The target was hemerythrin from Chromatiaceae.

Target sequence: MSRLLTWRNEWCLGIGALDADHRALVEALIDISLRYCPQAAAPVAFPRGVPAPGTGAASGPRGLAEALTAFGDKARAHCRREEAFMRAIGYARRAEHEEQHIVLMAKFDTMVRECRARGILVFDDIGQEWVRDWLLGHIVGCDREFARVYFSLVGMESACG

Starting minibinder: GVEFFLFFNEGGKQFRKKANEKEVEEFIRKFKKPFALDIKAKREEAKEAIKFLEELAKKYNVELEVISENEDYFLFFIERK

Folding the sequences together gives this model.
């Protein structure tokens, strides 16, 4: 659990507002991970001979599924902002990128639905890795490709300012 | 300080341009296609920069949509009505 996702500057697209969105998503995921991880109920892990305290109690005012739903809403709003930017600049592959967003959000929504249906209250290493890979697949995969293509056309390298 | 960044397509080519207020006004007046404008500014300076942009939108009859408002960045989609 010591490997929380940390923002890396090489993930920047070079579009300040969208980079800020990505940073906010990374920080939101970190917050959920810290709040709902197994250690949140037993900060020193499980000392020898001491059972983990109340695994049914969420660490925050909301449960994990609600926290992930709110995170998904934030990600969806970001996707809409990216699409609006792509529309504004006439990006030729906008339709392909919008389809990627549809698939991305459908996968996330399915994961949250399963989390809620199974009553999962603890954000363990497997769940955290899944959401981390899901988020990075978008930022490093799809969005970095967009930025690389876009800034090659304007003759500038993509950079976080 | 306040920084403006224009993002636009012209003749099939993509452009990113840092601009001052005079250049932003000239661009809004002349550019016919949709474009994006990103404002980088601290909160107090951002209020004045956004008010400036809103006045330009009214003057030149363009639609101004907030795309993103996060940290010190304010991203707008701009198109003619």
């Amino acid at each position: 659990m010591s490997r929380l996702l940390t923002w890396r500057n090489e993930w920047c697209l070079g579009i300040g507002a969208l980079d800020a969105d990505h940073r906010a998503l990374v920080e939101a995921l970190i917050d959920i991970s810290l709040r709902y991880c197994p250690q949140a109920a037993a900060p020193v892990a499980f000392p020898r001979g001491v059972p983990a305290p109340g695994t049914g109690a969420a660490s925050g005012p909301r449960g994990l599924a609600e926290a992930l739903t709110a995170f998904g809403d934030k990600a969806r709003a970001h996707c809409r902002r990216e699409e609006a930017f792509m529309r504004a600049i006439g990006y030729a592959r906008r339709a392909e990128h919008e389809e990627q967003h549809i698939v991305l959000m459908a996968k996330f929504d399915t994961m949250v639905r399963e989390c809620r249906a199974r009553g999962i209250l603890v954000f363990d290493d497997i769940g955290q890795e899944w959401v981390r890979d899901w988020l990075l697949g978008h930022i490093v995969g799809c969005d970095r490709e967009f930025a690389r293509v876009y800034f090659s056309l304007v003759g500038m390298e993509s950079a976080c300012g | 300080g306040v920084e403006f960044f224009l993002f636009f397509n012209e003749g099939g080519k993509q452009f990113r341009k840092k601009a001052n207020e005079k250049e932003v006004e000239e661009f809004i007046r002349k550019f016919k296609k949709p474009f994006a404008l990103d404002i980088k500014a601290k909160r107090e300076e951002a209020k004045e920069a956004i008010k400036f942009l809103e006045e330009l939108a009214k003057k030149y009859n363009v639609e101004l949509e907030v795309i993103s408002e996060n940290e010190d960045y304010f991203l707008f989609f701009i198109e003619r009505k």

Every structure and outcome here came from prediction, not from experiment.

## Design 1: D38N+L75M

The binder bearing D38N+L75M was predicted to underperform its parent, the starting sequence. On strand 3, D38 had hydrogen-bonded to the backbone of target A17, while L75, on strand 5, had rested against target A17, L18 and F85. The variant could not be placed reliably, and we could blame neither change alone.

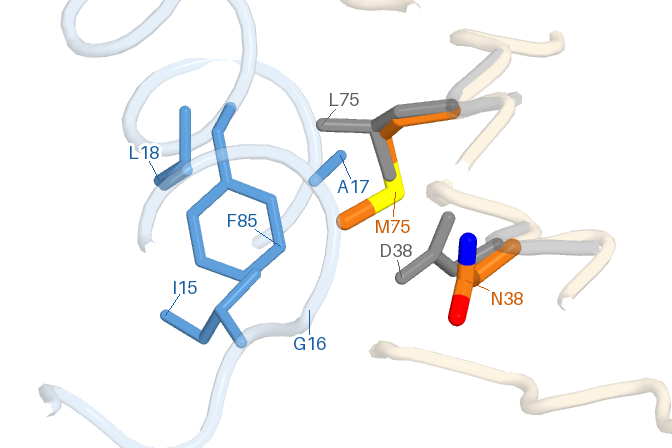
D38N+L75M overlaid on the parent's pose, with old side chains gray, new ones orange and target residues, including A17, L18 and F85, blue. Here and below, any dashes link polar atoms that lie close in one sampled model; the description keeps to bonds found in a majority of the models.

## Design 2: L75A

All told, the L75A variant was expected to bind more weakly than the parent. No convincing complex emerged. Alanine was presumably too short to fill the space that leucine had occupied among target A17, L18 and F85, so L75 stayed.

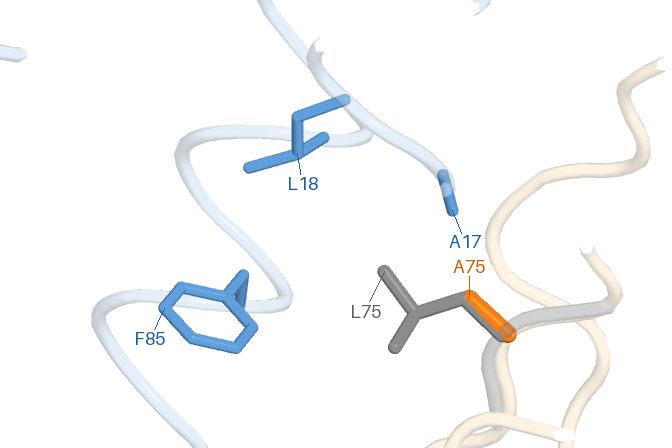
L75A on the parent's pose, beside target A17, L18 and F85.

## Design 3: F15V+E65H

F15V+E65H, within the binding region, disfavored predicted binding. On strand 2, F15 had hydrogen-bonded to target Y150 through its backbone, something valine could in principle also do. On strand 4, E65 had formed a salt bridge with target R87, which histidine, lacking a negative charge, could not replace. With the pose uncertain, either change might have been responsible.

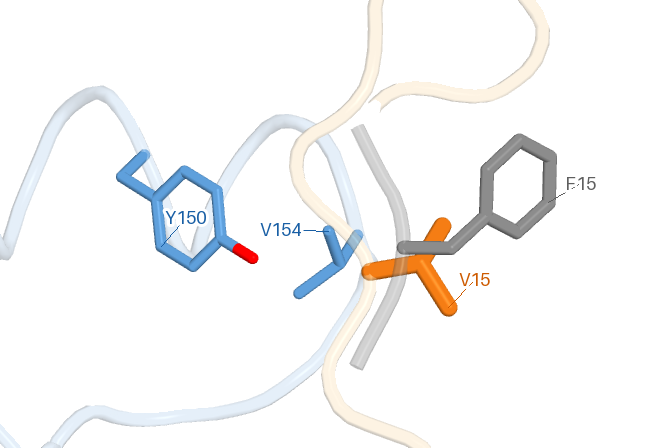
F15V on the parent's pose, near target Y150 and V154.

## Design 4: F7A

Relative to the parent, F7A weakened the modelled association. From strand 1, the phenylalanine ring had reached target I15, F85 and Y150, a largely hydrophobic patch. The variant had no dependable pose, plausibly because a methyl group covered too little of that surface.

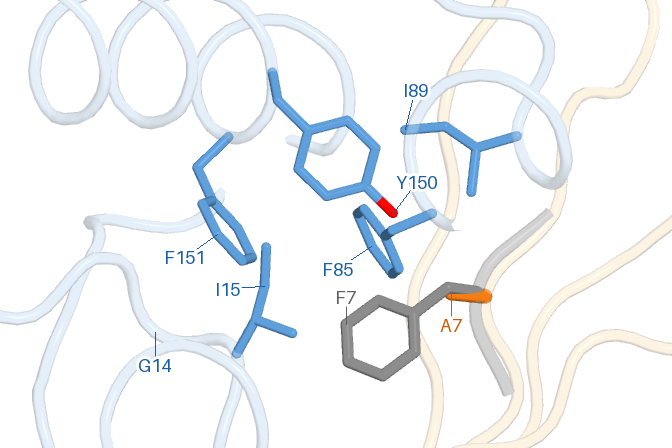
F7A on the parent's pose, facing target I15, F85 and Y150.

## Design 5: S68Y

S68Y probably impaired binding, according to the prediction. The small serine on strand 4 had sat against target R81. A tyrosine ring may have crowded that spot, although the complex was too uncertain to show it. The starting sequence remained our parent.

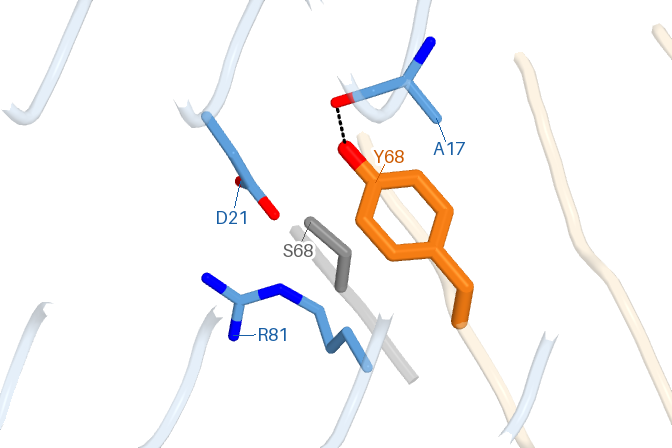
S68Y with target A17, D21 and R81.

## Design 6: R16K+Y73F

For R16K+Y73F, the computed binding outlook was positive. On strand 2, R16 had leaned on target F151; lysine kept that contact and added a hydrogen bond to the backbone of target G14. On strand 5, Y73 had covered target G16, A17 and A20, whereas phenylalanine touched G16 and A17.

The gain might have come from the new bond, or from a less polar ring lying over small target residues. Neither change was tried alone, and both went into the new parent.

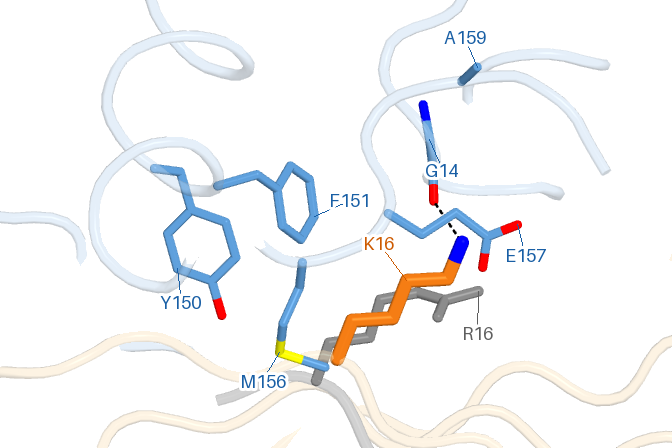
R16K among target residues including G14, Y150 and F151.

## Design 7: E45K

The binder bearing E45K performed much like the parent in the prediction. Position 45 lay on helix 2, where neither glutamate nor lysine made lasting contact with the target. That fitted a charge reversal with little effect, and the change was not kept.

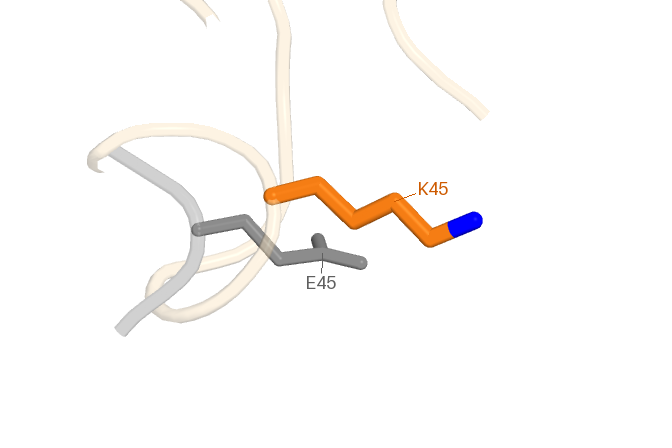
E45K, with no target residue close enough to draw.

## Design 8: S68Q+F77Y

Taken together, S68Q+F77Y gave a variant predicted to bind far more weakly. In this parent, S68 had both touched and hydrogen-bonded to target R81, and F77, on strand 5, had met target A88. Glutamine added length and tyrosine a hydroxyl, and either might have spoiled a close fit. We had no trustworthy pose to tell us which.

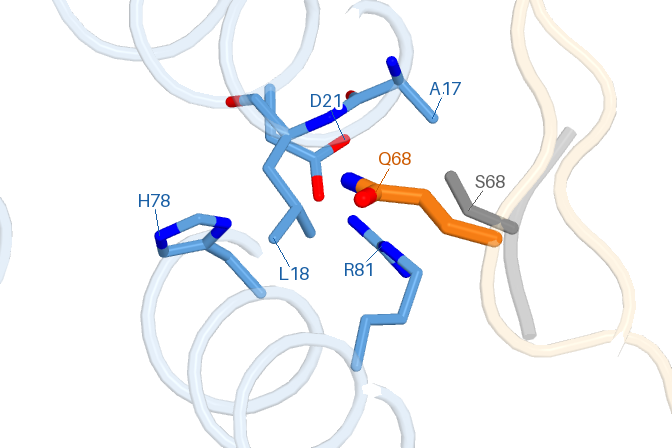
S68Q on the parent's pose, near target D21, H78 and R81.

## Design 9: F7Y+S68Y

Within the binding region, F7Y+S68Y strongly disfavored modelled binding. F7 had nestled among target I15, F85 and F151, where burying a hydroxyl could be costly, and S68 had bonded to target R81. No clear binding mode appeared. Remember that S68Y alone had hurt the earlier parent, so we could not single out F7Y.

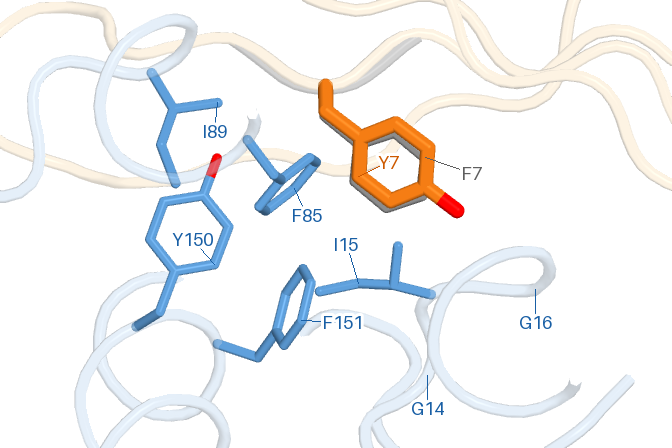
F7Y on the parent's pose, among target I15, F85 and F151.

## Design 10: D38W

Compared with the parent, D38W greatly weakened the predicted association. D38 had hydrogen-bonded to the backbone of target G16 and A17, at the start of a helix. Exposed backbone amides at such sites suit a small, negative acceptor. Tryptophan offered bulk and no carboxylate, a likely reason the variant found no settled position.

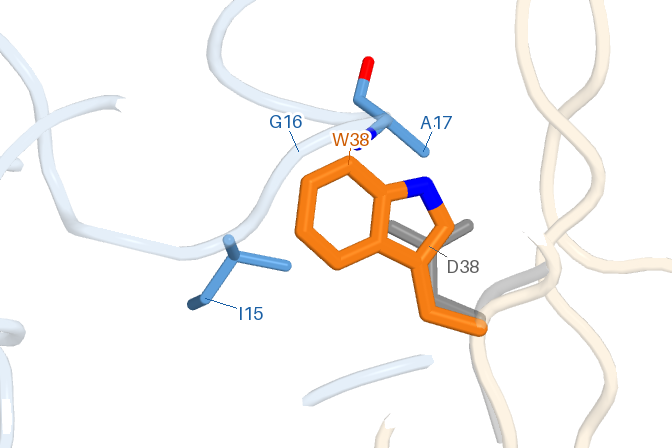
D38W on the parent's pose, beside target I15, G16 and A17.

## Design 11: A36V

A36V probably impaired binding, and the computed loss was large. On strand 3, A36 had lain against target F85. Valine is more hydrophobic, but its branched side chain needs more room. The variant's placement was unresolved, so a tight fit here was only an inference.

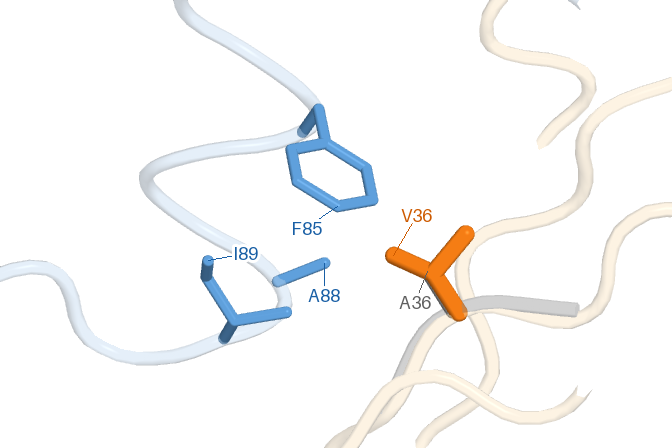
A36V on the parent's pose, facing target F85, A88 and I89.

## Design 12: D72E

The predicted outlook for D72E was positive, and it became the parent. Neither aspartate nor the longer glutamate steadily touched the target from this loop. Next door, binder N70 and E71 lost their contacts with target A20, and E71 lost its salt bridge to target R23. The contacts did not explain the improvement.

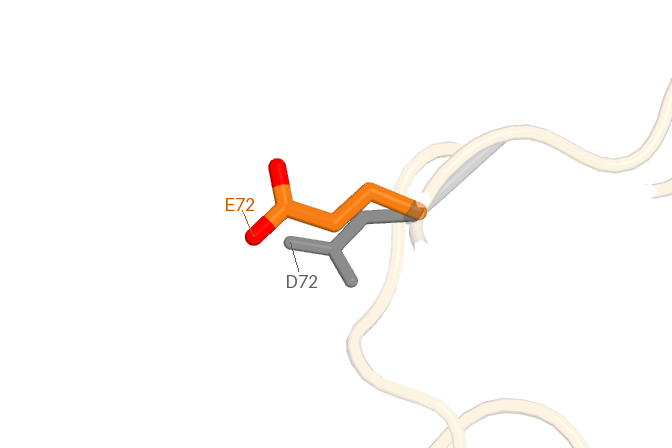
D72E, with no target residue near enough to show.

## Design 13: F73V

The binder bearing F73V was predicted to fall far below the parent. By now the F73 ring lay across target G16, A17 and A20. Such small residues leave a shallow helix surface that a flat ring can cover. Valine probably could not span it, and no reliable complex was obtained.

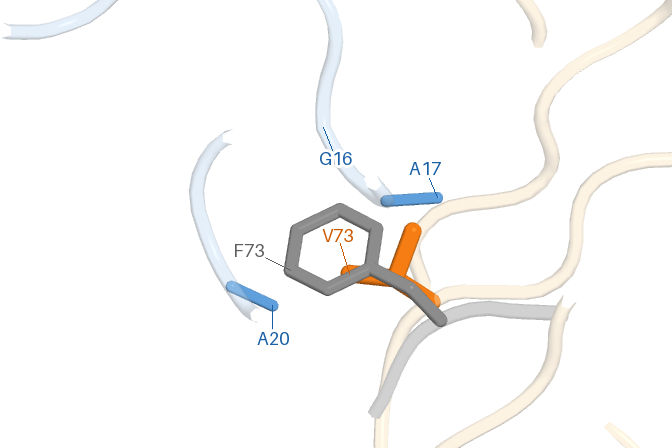
F73V with target G16, A17 and A20.

## Design 14: F77A

All told, the F77A variant was expected to bind more strongly than the parent. Phenylalanine had pressed against target A88, which alanine only grazed, but binder I67, on strand 4, gained contact with target F85. Perhaps removing the ring let the sheet settle more snugly. F77A was carried forward.

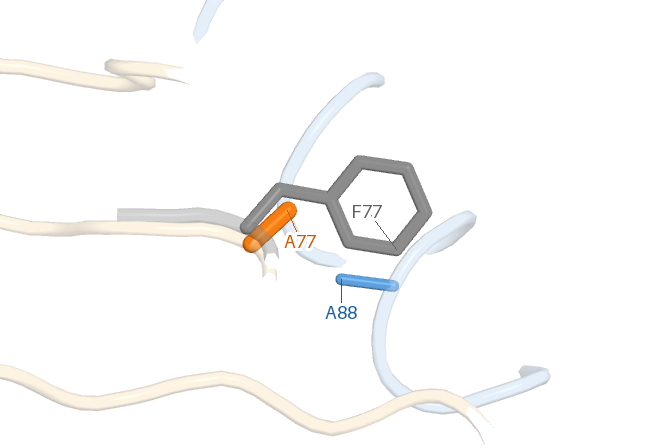
F77A beside target A88.

## Design 15: E45K

E45K, tried again on the current parent, strongly disfavored predicted binding. E45 still had no steady partner on the target, yet the variant could not be positioned with confidence. The contacts offered no explanation, and the earlier neutral result had clearly not transferred to this background.

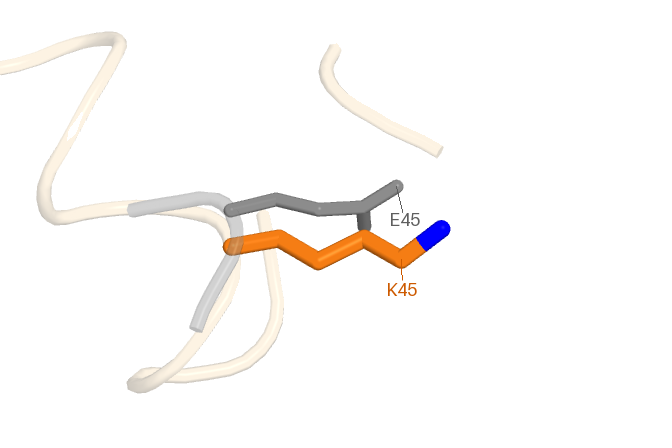
E45K on the parent's pose, with no target residue within drawing range.

## Design 16: E79K

Relative to the parent, E79K left the modelled association about the same. Although position 79 shared strand 5 with interface residues, neither side chain engaged the target consistently. The parent kept its glutamate.

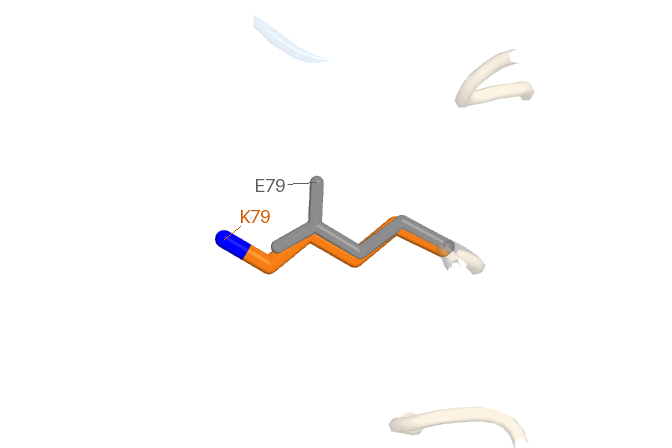
E79K, with no target residue close enough to appear.

## Design 17: F7Q

F7Q probably impaired binding, by a wide margin in the prediction. Glutamine kept contact with target F85 and even hydrogen-bonded to target Y150, but lost target I15 and F151. Elsewhere, binder Q14 gained contact with target L153, while D38 lost its bond to target A17 and F73 no longer reached target A20. As with alanine, the likely cost was the ring's hydrophobic coverage, which a new hydrogen bond did not repay. F7 stayed.

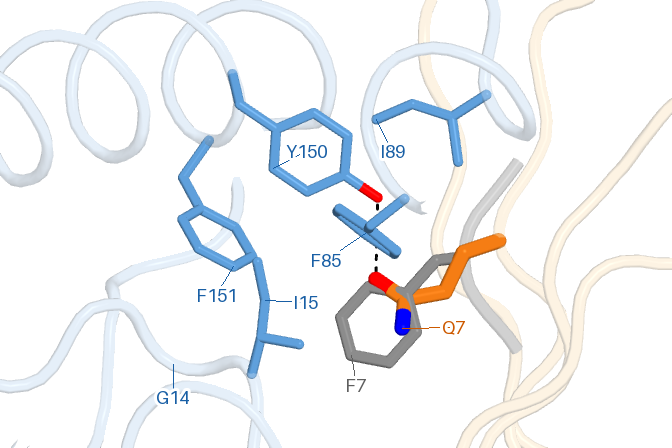
F7Q among target I15, F85, Y150 and F151.

## What the predictions favored

The best of the series was design 14, carrying R16K+D72E+Y73F+F77A. It ranked far above the start, with a confidently predicted interface.

Final sequence: GVEFFLFFNEGGKQFKKKANEKEVEEFIRKFKKPFALDIKAKREEAKEAIKFLEELAKKYNVELEVISENEEFFLFAIERK

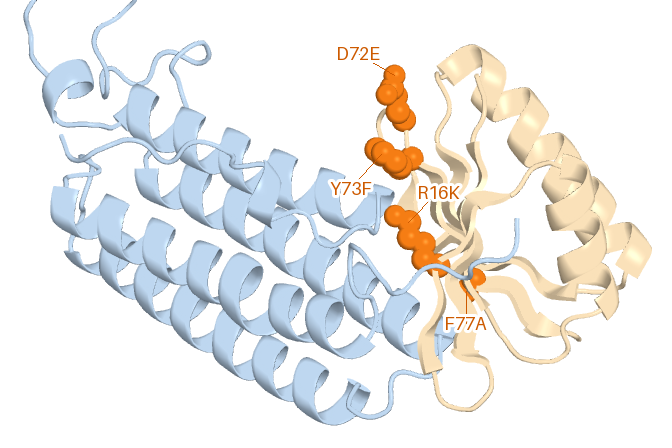
The whole final complex, with the target pale blue, the binder pale orange and the side chains that differ from the start as orange spheres.

So what did this target want? The predictions favored a close hydrophobic fit around target F85: phenylalanine at binder position 7, a small alanine at 36 and leucine at 75, joined by I67, which was never varied. At the target helix beginning with G16 and A17, they favored aspartate at binder position 38 to accept backbone hydrogen bonds, and an aromatic ring at 73. Small side chains did best at binder position 68, serine against target R81, and at 77, alanine beside target A88.

Around that core, binder Q14, K16 and F35 hydrogen-bonded to the target's backbone, and E65 paired with target R87, though none of these was tested alone. The predictions argued against shrinking binder positions 7, 73 or 75, putting a polar side chain at 7, or adding bulk at 36, 38 or 68. They also favored rechecking changes outside the interface on each new parent, since E45K was neutral in one and very costly in another.